# Side-chain changes in an antibody Fv against a BON domain protein

The target is a BON domain protein from *Collimonas fungivorans*.

Target sequence: MAGNPPSAAVSTAVDDSIITAKVKAGLLHSGDLKNLDLQVQTQNHEVTLSGFADNRAQVDTSIVVAKAVDRVTSVVNHIVIKK

Starting Fv, with heavy (HC) and light (LC) chains each numbered sequentially: VH: QVQLVQSGAEVKKPGSSVKVSCKASGGTFRILVISWVRQAPGQGLEWMGWIDIPSGMTNYAQKFQGRVIITADESSNTAYMELNSLKSEDTAVYYCAKEQEDPPGSITYSIAKALEIWGQGTMVTVSS VL: DIVLTQTPLSLPVSLGDQASISCRSSQSLLDSNGNNALHWYLQKPGQSPKLLIYKASNRASGVPDRFSGSGSGTDFTLKISRVEAEDLGVYFCSQSLSGFRATFGAGTKLELK

This is the structural model for those sequences.
């Protein structure tokens, strides 16, 4: 069927790619976060943050950056605080 | 339990600005997420935006982008909503409300949060 | 934006009646964690809204068990098993699925016949 709109699965994959890019951009624009080596993965509008932070405030801000991105429904925190 | 007390009613001219305050008590202000919602006379509810107090980040409804500024002052436990370039259509009751919180130590943070506690509302009338 | 359509807009009742209010969403409100991002508020005359039900079916603190919510995806229902005078007012459904761009239904006025 030529011209049909994308399926729900394809639309979710496109959304997830856009979400990942926006979360990464948001992390880079946050002064305290831009030097952290954080990984961003998005599946089905759920963002998973992993990697390392220096303190809890950085973890909390990273979570909010991800939550503020359009179409994000959930954020999973796997960021480890370095000692 | 958190309580939200708002500033008093205001009468404004078109083209001016209004700044409504929302003072929190009975909890920890620093951890709150505060949303602003308005209601024109005889109309429904319209979400305007929020502020995440811990981070200072804001997000605004597209309709209000560029006209609304939401801020917080931790020293006075007060959030503010400023609406600029007022029009007669902006006549409404303005509410602040706090979102439900994630439990301490949560790994998963859901966006699907209800507005748990509401302020009493602030009537803003825009007329010439 | 996600549009919420409430029916009916006005619901006349007698005290003691069962009442049922519908909220239909233009998009599914079921998130990847299995939560429905649909909430119900009551606004009594001259008062601010008060949370009744969150995530489709969970009663907020202090809300009597005569209030119940059900539904998933796009179709949601609020039921009051036996209407009392204190239940009169306007009921709003609201969604908060993503992006913090909450929207509200137009409201259902529960009023005496």
């Amino acid at each position: 069927m030529a011209g049909n709109p994308p399926s729900a699965a394809v639309s979710t994959a496109v959304d997830d790619s856009i979400i990942t890019a926006k979360v990464k951009a948001g992390l880079l624009h946050s002064g305290d976060l831009k030097n952290l080596d954080l990984q961003v993965q998005t599946q089905n509008h759920e963002v998973t943050l992993s990697g390392f932070a220096d303190n809890r405030a950085q973890v909390d801000t990273s979570i909010v950056v991800a939550k503020a991105v359009d179409r994000v429904t959930s954020v999973v925190n796997h960021i480890v605080i370095k000692k | 339990q958190v309580q939200l007390v708002q500033s008093g009613a205001e009468v404004k001219k078109p083209g001016s600005s209004v700044k409504v305050s929302c003072k929190a008590s009975g909890g920890t202000f620093r951890i709150l997420v505060i949303s602003w919602v308005r209601q024109a006379p005889g109309q429904g509810l319209e979400w305007m935006g929020w502020i995440d107090i811990p981070s200072g980040m804001t997000n605004y409804a597209q309709k209000f982008q560029g006209r609304v500024i939401i801020t917080a002052d931790e020293s006075s436990n007060t959030a503010y909503m400023e609406l600029n370039s007022l029009k007669s259509e902006d006549t409404a009751v303005y509410y602040c409300a706090k979102e439900q919180e994630d439990p301490p130590g949560s790994i998963t943070y859901s966006i699907a949060k209800a507005l748990e506690i509401w302020g009493q509302g602030t009537m803003v009338t825009v007329s010439s | 934006d996600i549009v919420l359509t409430q029916t009916p807009l006005s619901l006349p009742v007698s005290l003691g009646d069962q009442a049922s209010i519908s909220c239909r969403s233009s998009q599914s409100l079921l998130d990847s964690n299995g939560n429905n991002a649909l909430h119900w508020y009551l606004q009594k005359p001259g008062q601010s809204p008060k949370l009744l039900i969150y995530k489709a079916s969970n009663r907020a603190s202090g809300v009597p068990d005569r209030f119940s919510g059900s539904g998933s995806g796009t179709d949601f229902t609020l039921k009051i098993s036996r209407v009392e005078a204190e239940d009169l007012g306007v009921y709003f459904c609201s969604q908060s699925l993503s992006g913090f761009r909450a929207t509200f239904g137009a409201g259902t006025k529960l009023e005496l016949k």

All structures and binding changes described here are predictions of how each variant meets the target, not measurements.

## HC Y109W

Computed binding goes down sharply with HC Y109W. In the parent sequence, this CDR-H3 tyrosine hydrogen-bonds to target Arg56, rests against Ile63 and pairs its backbone with Val75. The tryptophan design cannot be placed reliably on the target. The larger indole may not fit between the target's helix and strand.

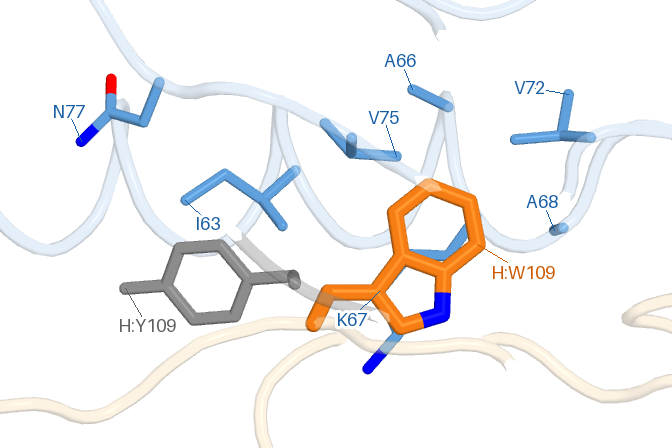
HC Y109W overlaid on the parent pose near target Ile63, Lys67 and Val75, with the old side chain gray, the new one orange and target residues blue. In every panel, a dashed line is a polar contact in that particular model; some don't hold up in repeat predictions, and the text doesn't count them.

## HC S110T

HC S110T makes computed binding go up, and this design becomes the parent sequence. Serine and threonine both merely graze target Thr73 and Ser74, so the contacts do not explain the gain. Threonine's branched side chain may favor an extended CDR-H3 backbone alongside the target strand.

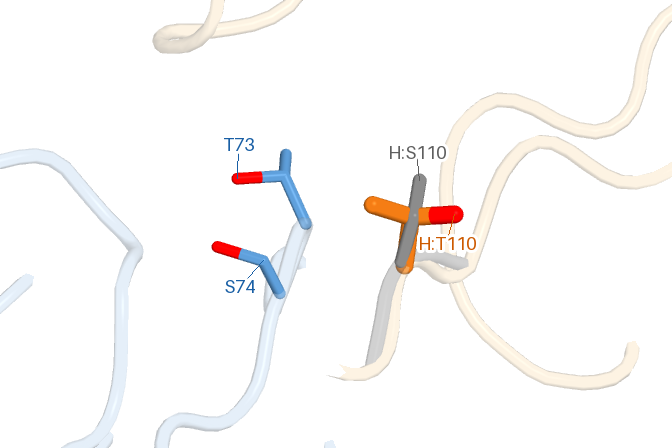
HC S110T beside target Thr73 and Ser74.

## HC S55I

With HC S55I, computed binding goes down steeply. The CDR-H2 serine lies just within reach of Thr61 and Val64 on the target helix, whereas the isoleucine design has no dependable predicted pose. There is probably too little room for a bulky, branched residue.

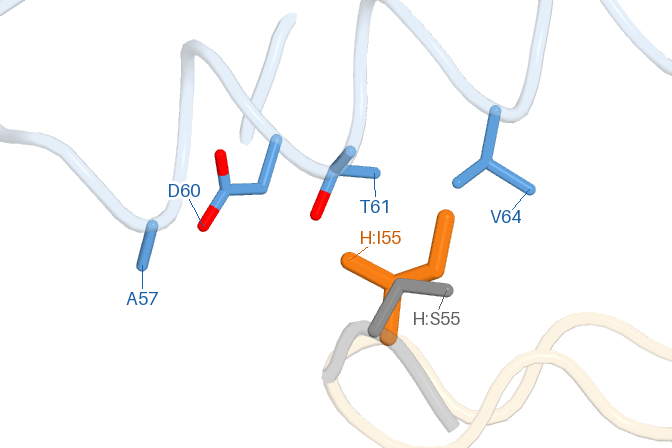
HC S55I overlaid on the parent pose near target Thr61 and Val64.

## LC S32Q

Computed binding is essentially unchanged by LC S32Q, and the change is not kept. The CDR-L1 serine hydrogen-bonds to target Thr73, while the longer glutamine leans against Asn44 instead. One contact appears to compensate for the other.

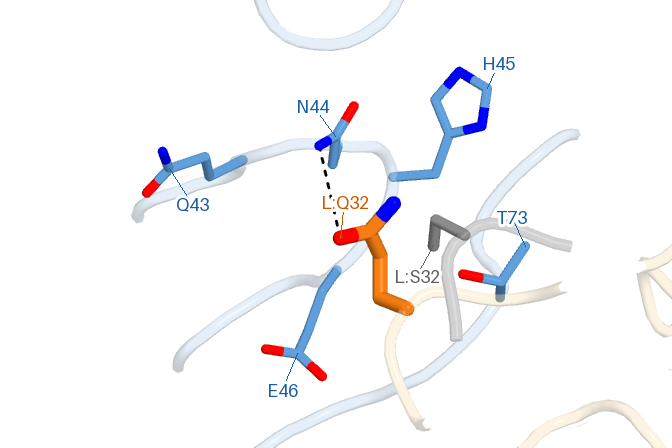
LC S32Q near target Asn44 and Thr73.

## HC T110D

For HC T110D, computed binding goes down by a wide margin. Aspartate skims target Thr73 and Ser74 just as threonine does, and HC Tyr109 even gains packing against Val75. The contacts leave the loss unexplained, although aspartate's charge and poor strand propensity could both disfavor this stretch of CDR-H3.

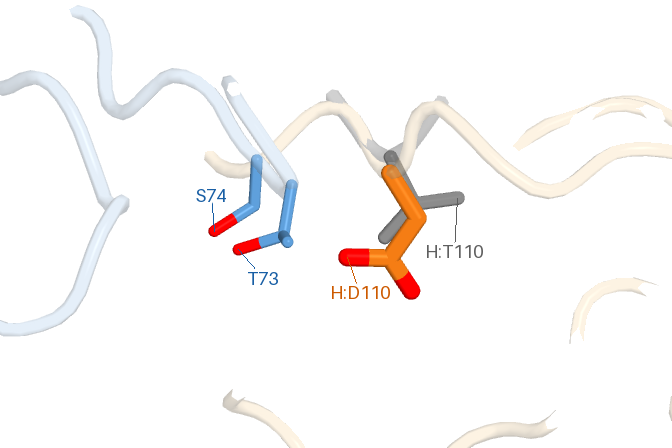
HC T110D beside target Thr73 and Ser74.

## HC I111T

Computed binding goes up with HC I111T, which joins HC S110T in the parent sequence. The CDR-H3 isoleucine packs against target Lys67, Val72 and Thr73 and forms a backbone hydrogen bond with Thr73. Threonine keeps all of this except the Val72 packing and adds a side-chain hydrogen bond to the Thr73 backbone. HC Met57 also reaches target Ala68. A hydroxyl seems to suit this exposed piece of target backbone better than hydrocarbon alone.

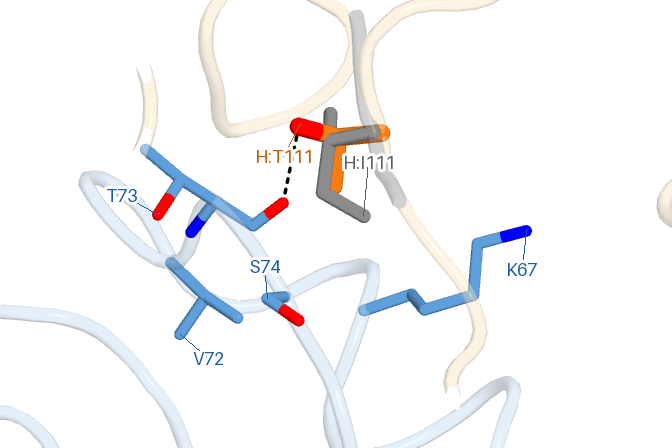
HC I111T among target Lys67, Val72 and Thr73.

## HC-facing CDR-L3: LC F100D

LC F100D sends computed binding down. The phenylalanine covers target Lys67 and Ala68 at the end of the helix, whereas aspartate lies against the similarly charged Asp70. Lost nonpolar packing and charge repulsion probably outweigh a new hydrogen bond between LC Asn33 and target Glu46.

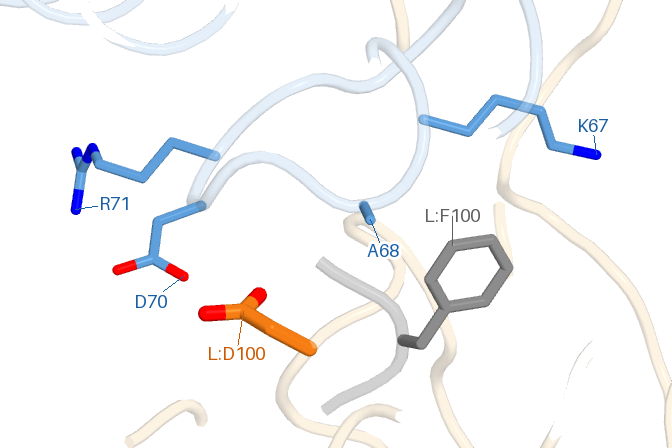
LC F100D near target Lys67, Ala68 and Asp70.

## HC T108Y

When HC T108Y is introduced, computed binding goes down. The CDR-H3 threonine makes only glancing contact with target Glu46, Ser74, Val75 and Val76. Tyrosine packs against Val76, but HC Met57 loses target Ala68, suggesting that the ring is accommodated at some cost to the fit elsewhere.

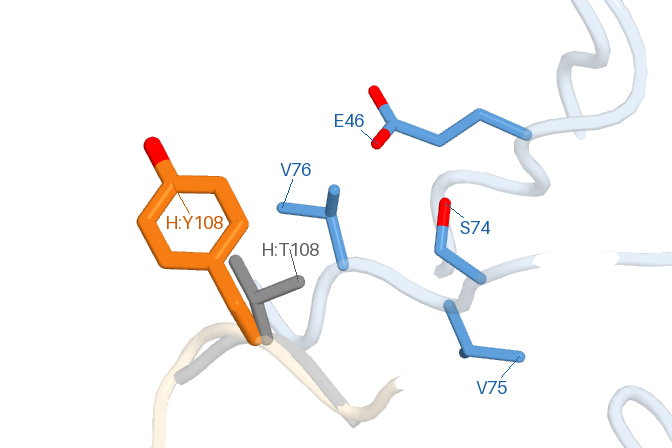
HC T108Y near target Glu46, Ser74, Val75 and Val76.

## HC T111S

HC T111S leaves computed binding about level, so threonine stays. Serine retains both hydrogen bonds to target Thr73 but no longer packs against Lys67, which HC Tyr109 now touches. Elsewhere, LC Asn33 and LC Ser98 gain hydrogen bonds to target Glu46 and Asp70, while packing on Ala68 and Arg71 is lost. The hydroxyl shared by serine and threonine appears to matter more than the methyl group.

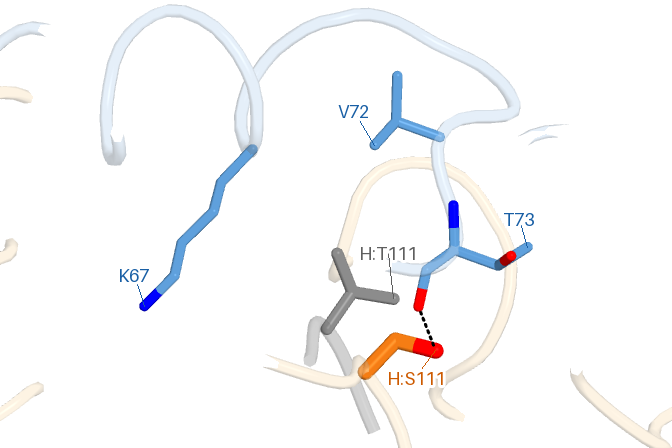
HC T111S near target Lys67, Val72 and Thr73.

## HC T108S

Computed binding goes down with HC T108S. This happens even though serine forms a hydrogen bond to target Ser74 that threonine lacks. Since both a larger and a smaller residue fare worse, threonine may contribute by supporting the strand-like shape of CDR-H3 rather than through direct contact.

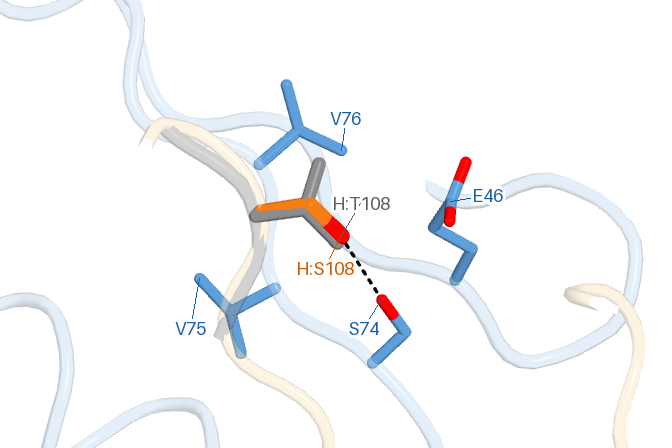
HC T108S beside target Ser74 and Val76.

## HC D102N

There is no appreciable shift in computed binding with HC D102N, and the parent sequence stands. The CDR-H3 aspartate only brushes target Lys67, and asparagine has no persistent target contact. HC Ile107 picks up target Val76, and LC Asn33 bonds to Glu46. The negative charge seems to contribute little here.

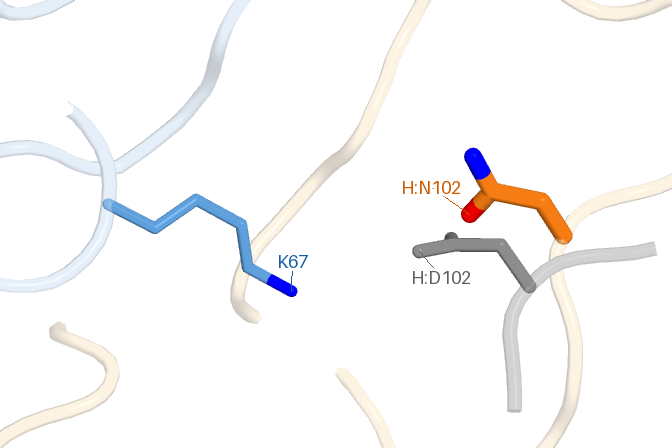
HC D102N near target Lys67.

## HC Y109V

Computed binding holds roughly steady for HC Y109V, which is not carried forward. Valine gives up the hydrogen bond to target Arg56 but preserves the Ile63 packing and the backbone pairing with Val75. HC Ile107 gains target Val76, LC Arg101 forms a salt bridge with Asp70, and HC Met57 loses Ala68. Read alongside the tryptophan design, this suggests that the site needs nonpolar contact within a size limit, with the aromatic ring optional.

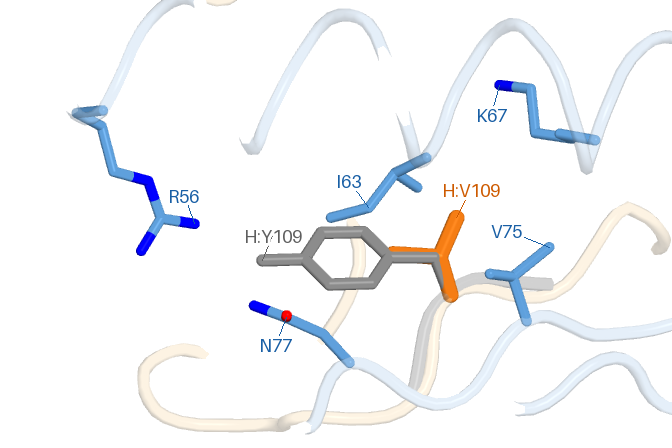
HC Y109V near target Arg56, Ile63 and Val75.

## LC N33K

With LC N33K, computed binding stays much the same, and asparagine is retained. Its hydrogen bond from CDR-L1 to target Ser74 gives way to lysine's packing on Ser74 and a salt bridge with Glu46. An ion pair that remains exposed to water may yield little net benefit.

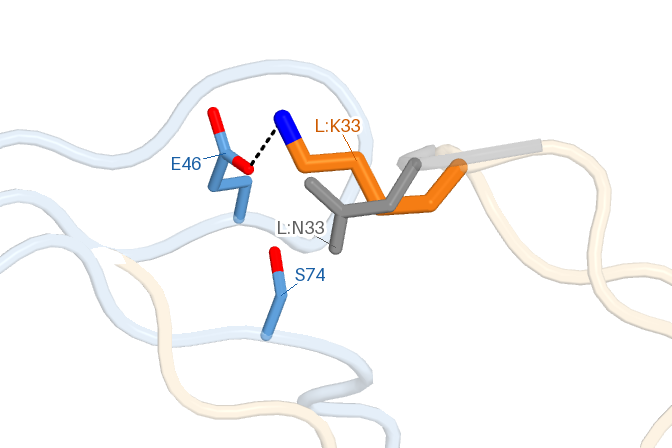
LC N33K near target Glu46 and Ser74.

## LC S98N

LC S98N brings computed binding down. Both serine and asparagine rest against target Arg71 from CDR-L3. However, LC Phe100 shifts from target Lys67 toward Asp70, while HC Thr111 gains packing and a hydrogen bond at Val72. The larger side chain may disturb how CDR-L3 sits on the target loop.

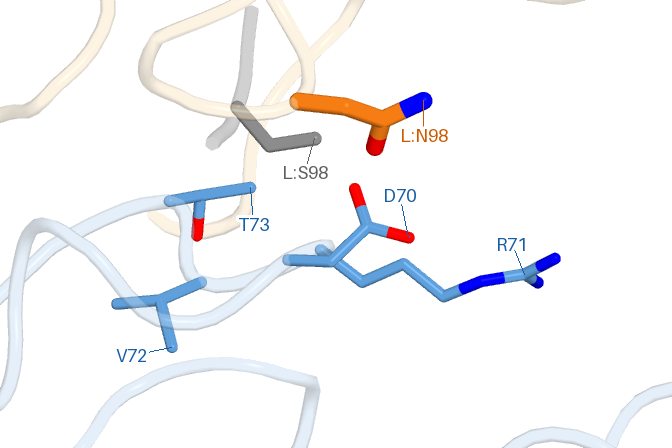
LC S98N near target Asp70 and Arg71.

## LC G99D

Computed binding goes down markedly with LC G99D. The CDR-L3 glycine lightly touches the whole target stretch from Lys67 to Val72, whereas aspartate reaches only Lys67 and Ala68. HC Thr111 gains a hydrogen bond to the target Val72 backbone, without rescuing the design. Glycine probably allows a close approach that a side chain obstructs, especially an acidic one near target Asp70.

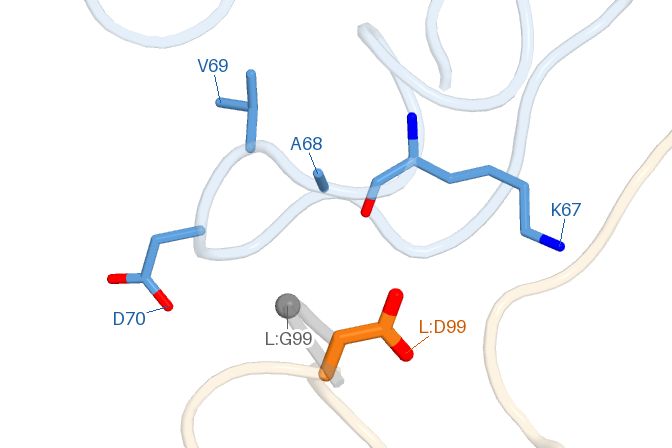
LC G99D near target Lys67, Ala68, Val69 and Asp70.

## LC S98D

Under LC S98D, computed binding goes down substantially. Aspartate keeps serine's contact with target Arg71 but brings a negative charge close to Asp70. As with asparagine, HC Thr111 bonds to the target Val72 backbone. The two replacements are similar in size, so repulsion plausibly explains why aspartate costs more.

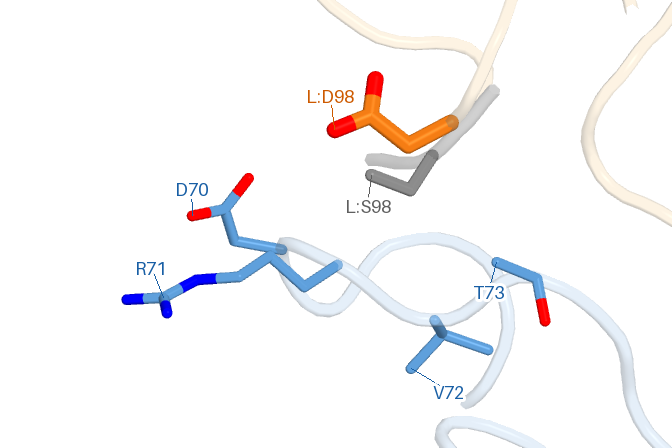
LC S98D near target Asp70 and Arg71.

## HC D52Y

Computed binding goes up sharply with HC D52Y, and the design becomes the parent sequence. The CDR-H2 aspartate packs only against target Val64, while tyrosine spans both Thr61 and Val64. HC Arg30 now meets target Asp60 and Arg56, despite sharing the latter's charge. HC Met57 loses target Ala68, and LC Leu97 loses Thr73. Covering a largely nonpolar helix face with a ring in place of a carboxylate probably outweighs these costs.

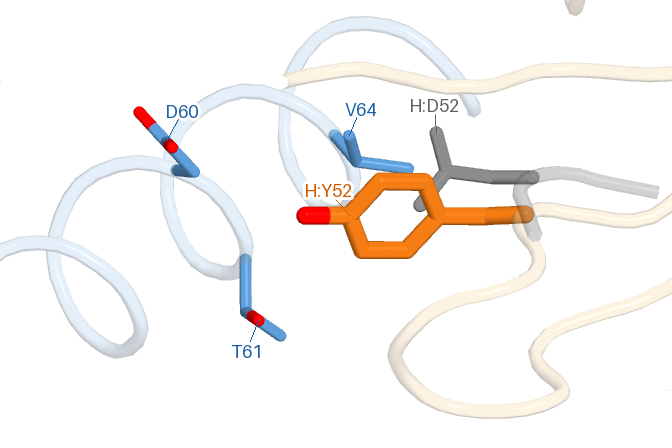
HC D52Y near target Asp60, Thr61 and Val64.

## HC S55A

HC S55A makes little difference to computed binding and is not adopted. Alanine, like serine, just grazes target Thr61. Given the isoleucine result, small size appears more important here than the hydroxyl.

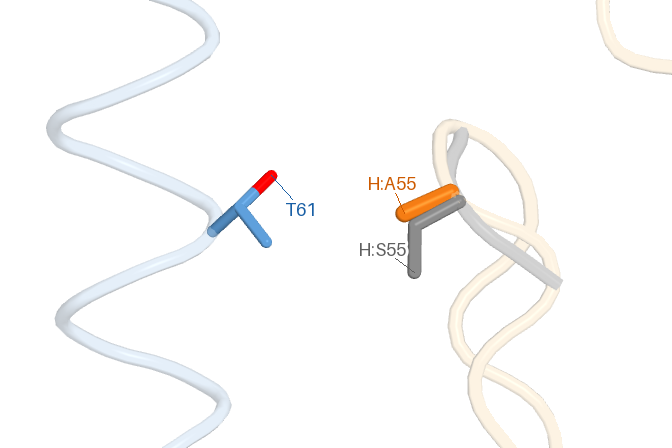
HC S55A beside target Thr61.

## The resulting design and what the target favors

The best design is HC D52Y/S110T/I111T. Its computed binding is far above that of the starting Fv, and its interface is predicted with confidence.

Final sequence: VH: QVQLVQSGAEVKKPGSSVKVSCKASGGTFRILVISWVRQAPGQGLEWMGWIYIPSGMTNYAQKFQGRVIITADESSNTAYMELNSLKSEDTAVYYCAKEQEDPPGSITYTTAKALEIWGQGTMVTVSS VL: DIVLTQTPLSLPVSLGDQASISCRSSQSLLDSNGNNALHWYLQKPGQSPKLLIYKASNRASGVPDRFSGSGSGTDFTLKISRVEAEDLGVYFCSQSLSGFRATFGAGTKLELK

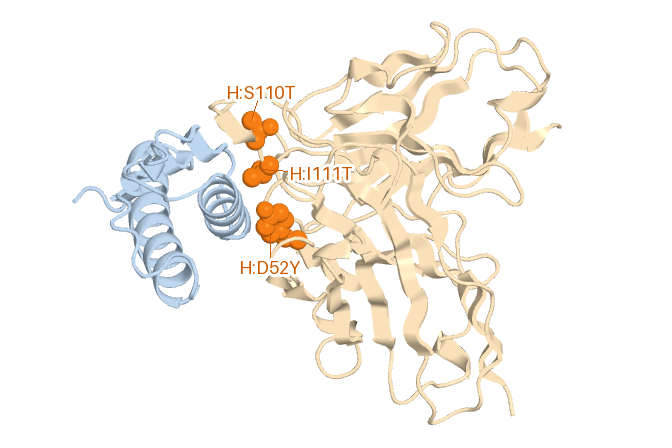
The final complex, with the target pale blue, the Fv pale orange and the side chains that differ from the start as orange spheres.

The predictions favor nonpolar coverage of the target helix from Thr61 to Ala68. HC Trp50, HC Tyr52, HC Met57 and LC Phe100 converge on target Val64, and HC Arg30 forms a salt bridge with Asp60 nearby. An aromatic residue is preferred to aspartate at both HC 52 and LC 100, whereas HC 55 should stay small.

Along target residues Thr73 to Asn77, the predictions favor backbone pairing through HC 107, 109 and 111. Threonine is the best residue tried at HC 108 and 110. HC 109 accepts tyrosine or valine against target Ile63, and HC 111 benefits from a small hydroxyl side chain that bonds to the Thr73 backbone. The neighboring LC 32 and 33 tolerate the longer polar residues tried.

At the target loop around Asp70 and Arg71, the predictions favor serine at LC 98 and glycine at LC 99. The changes to avoid are aspartate at LC 98 to 100 or HC 110, and added bulk at HC 55, 108 or 109.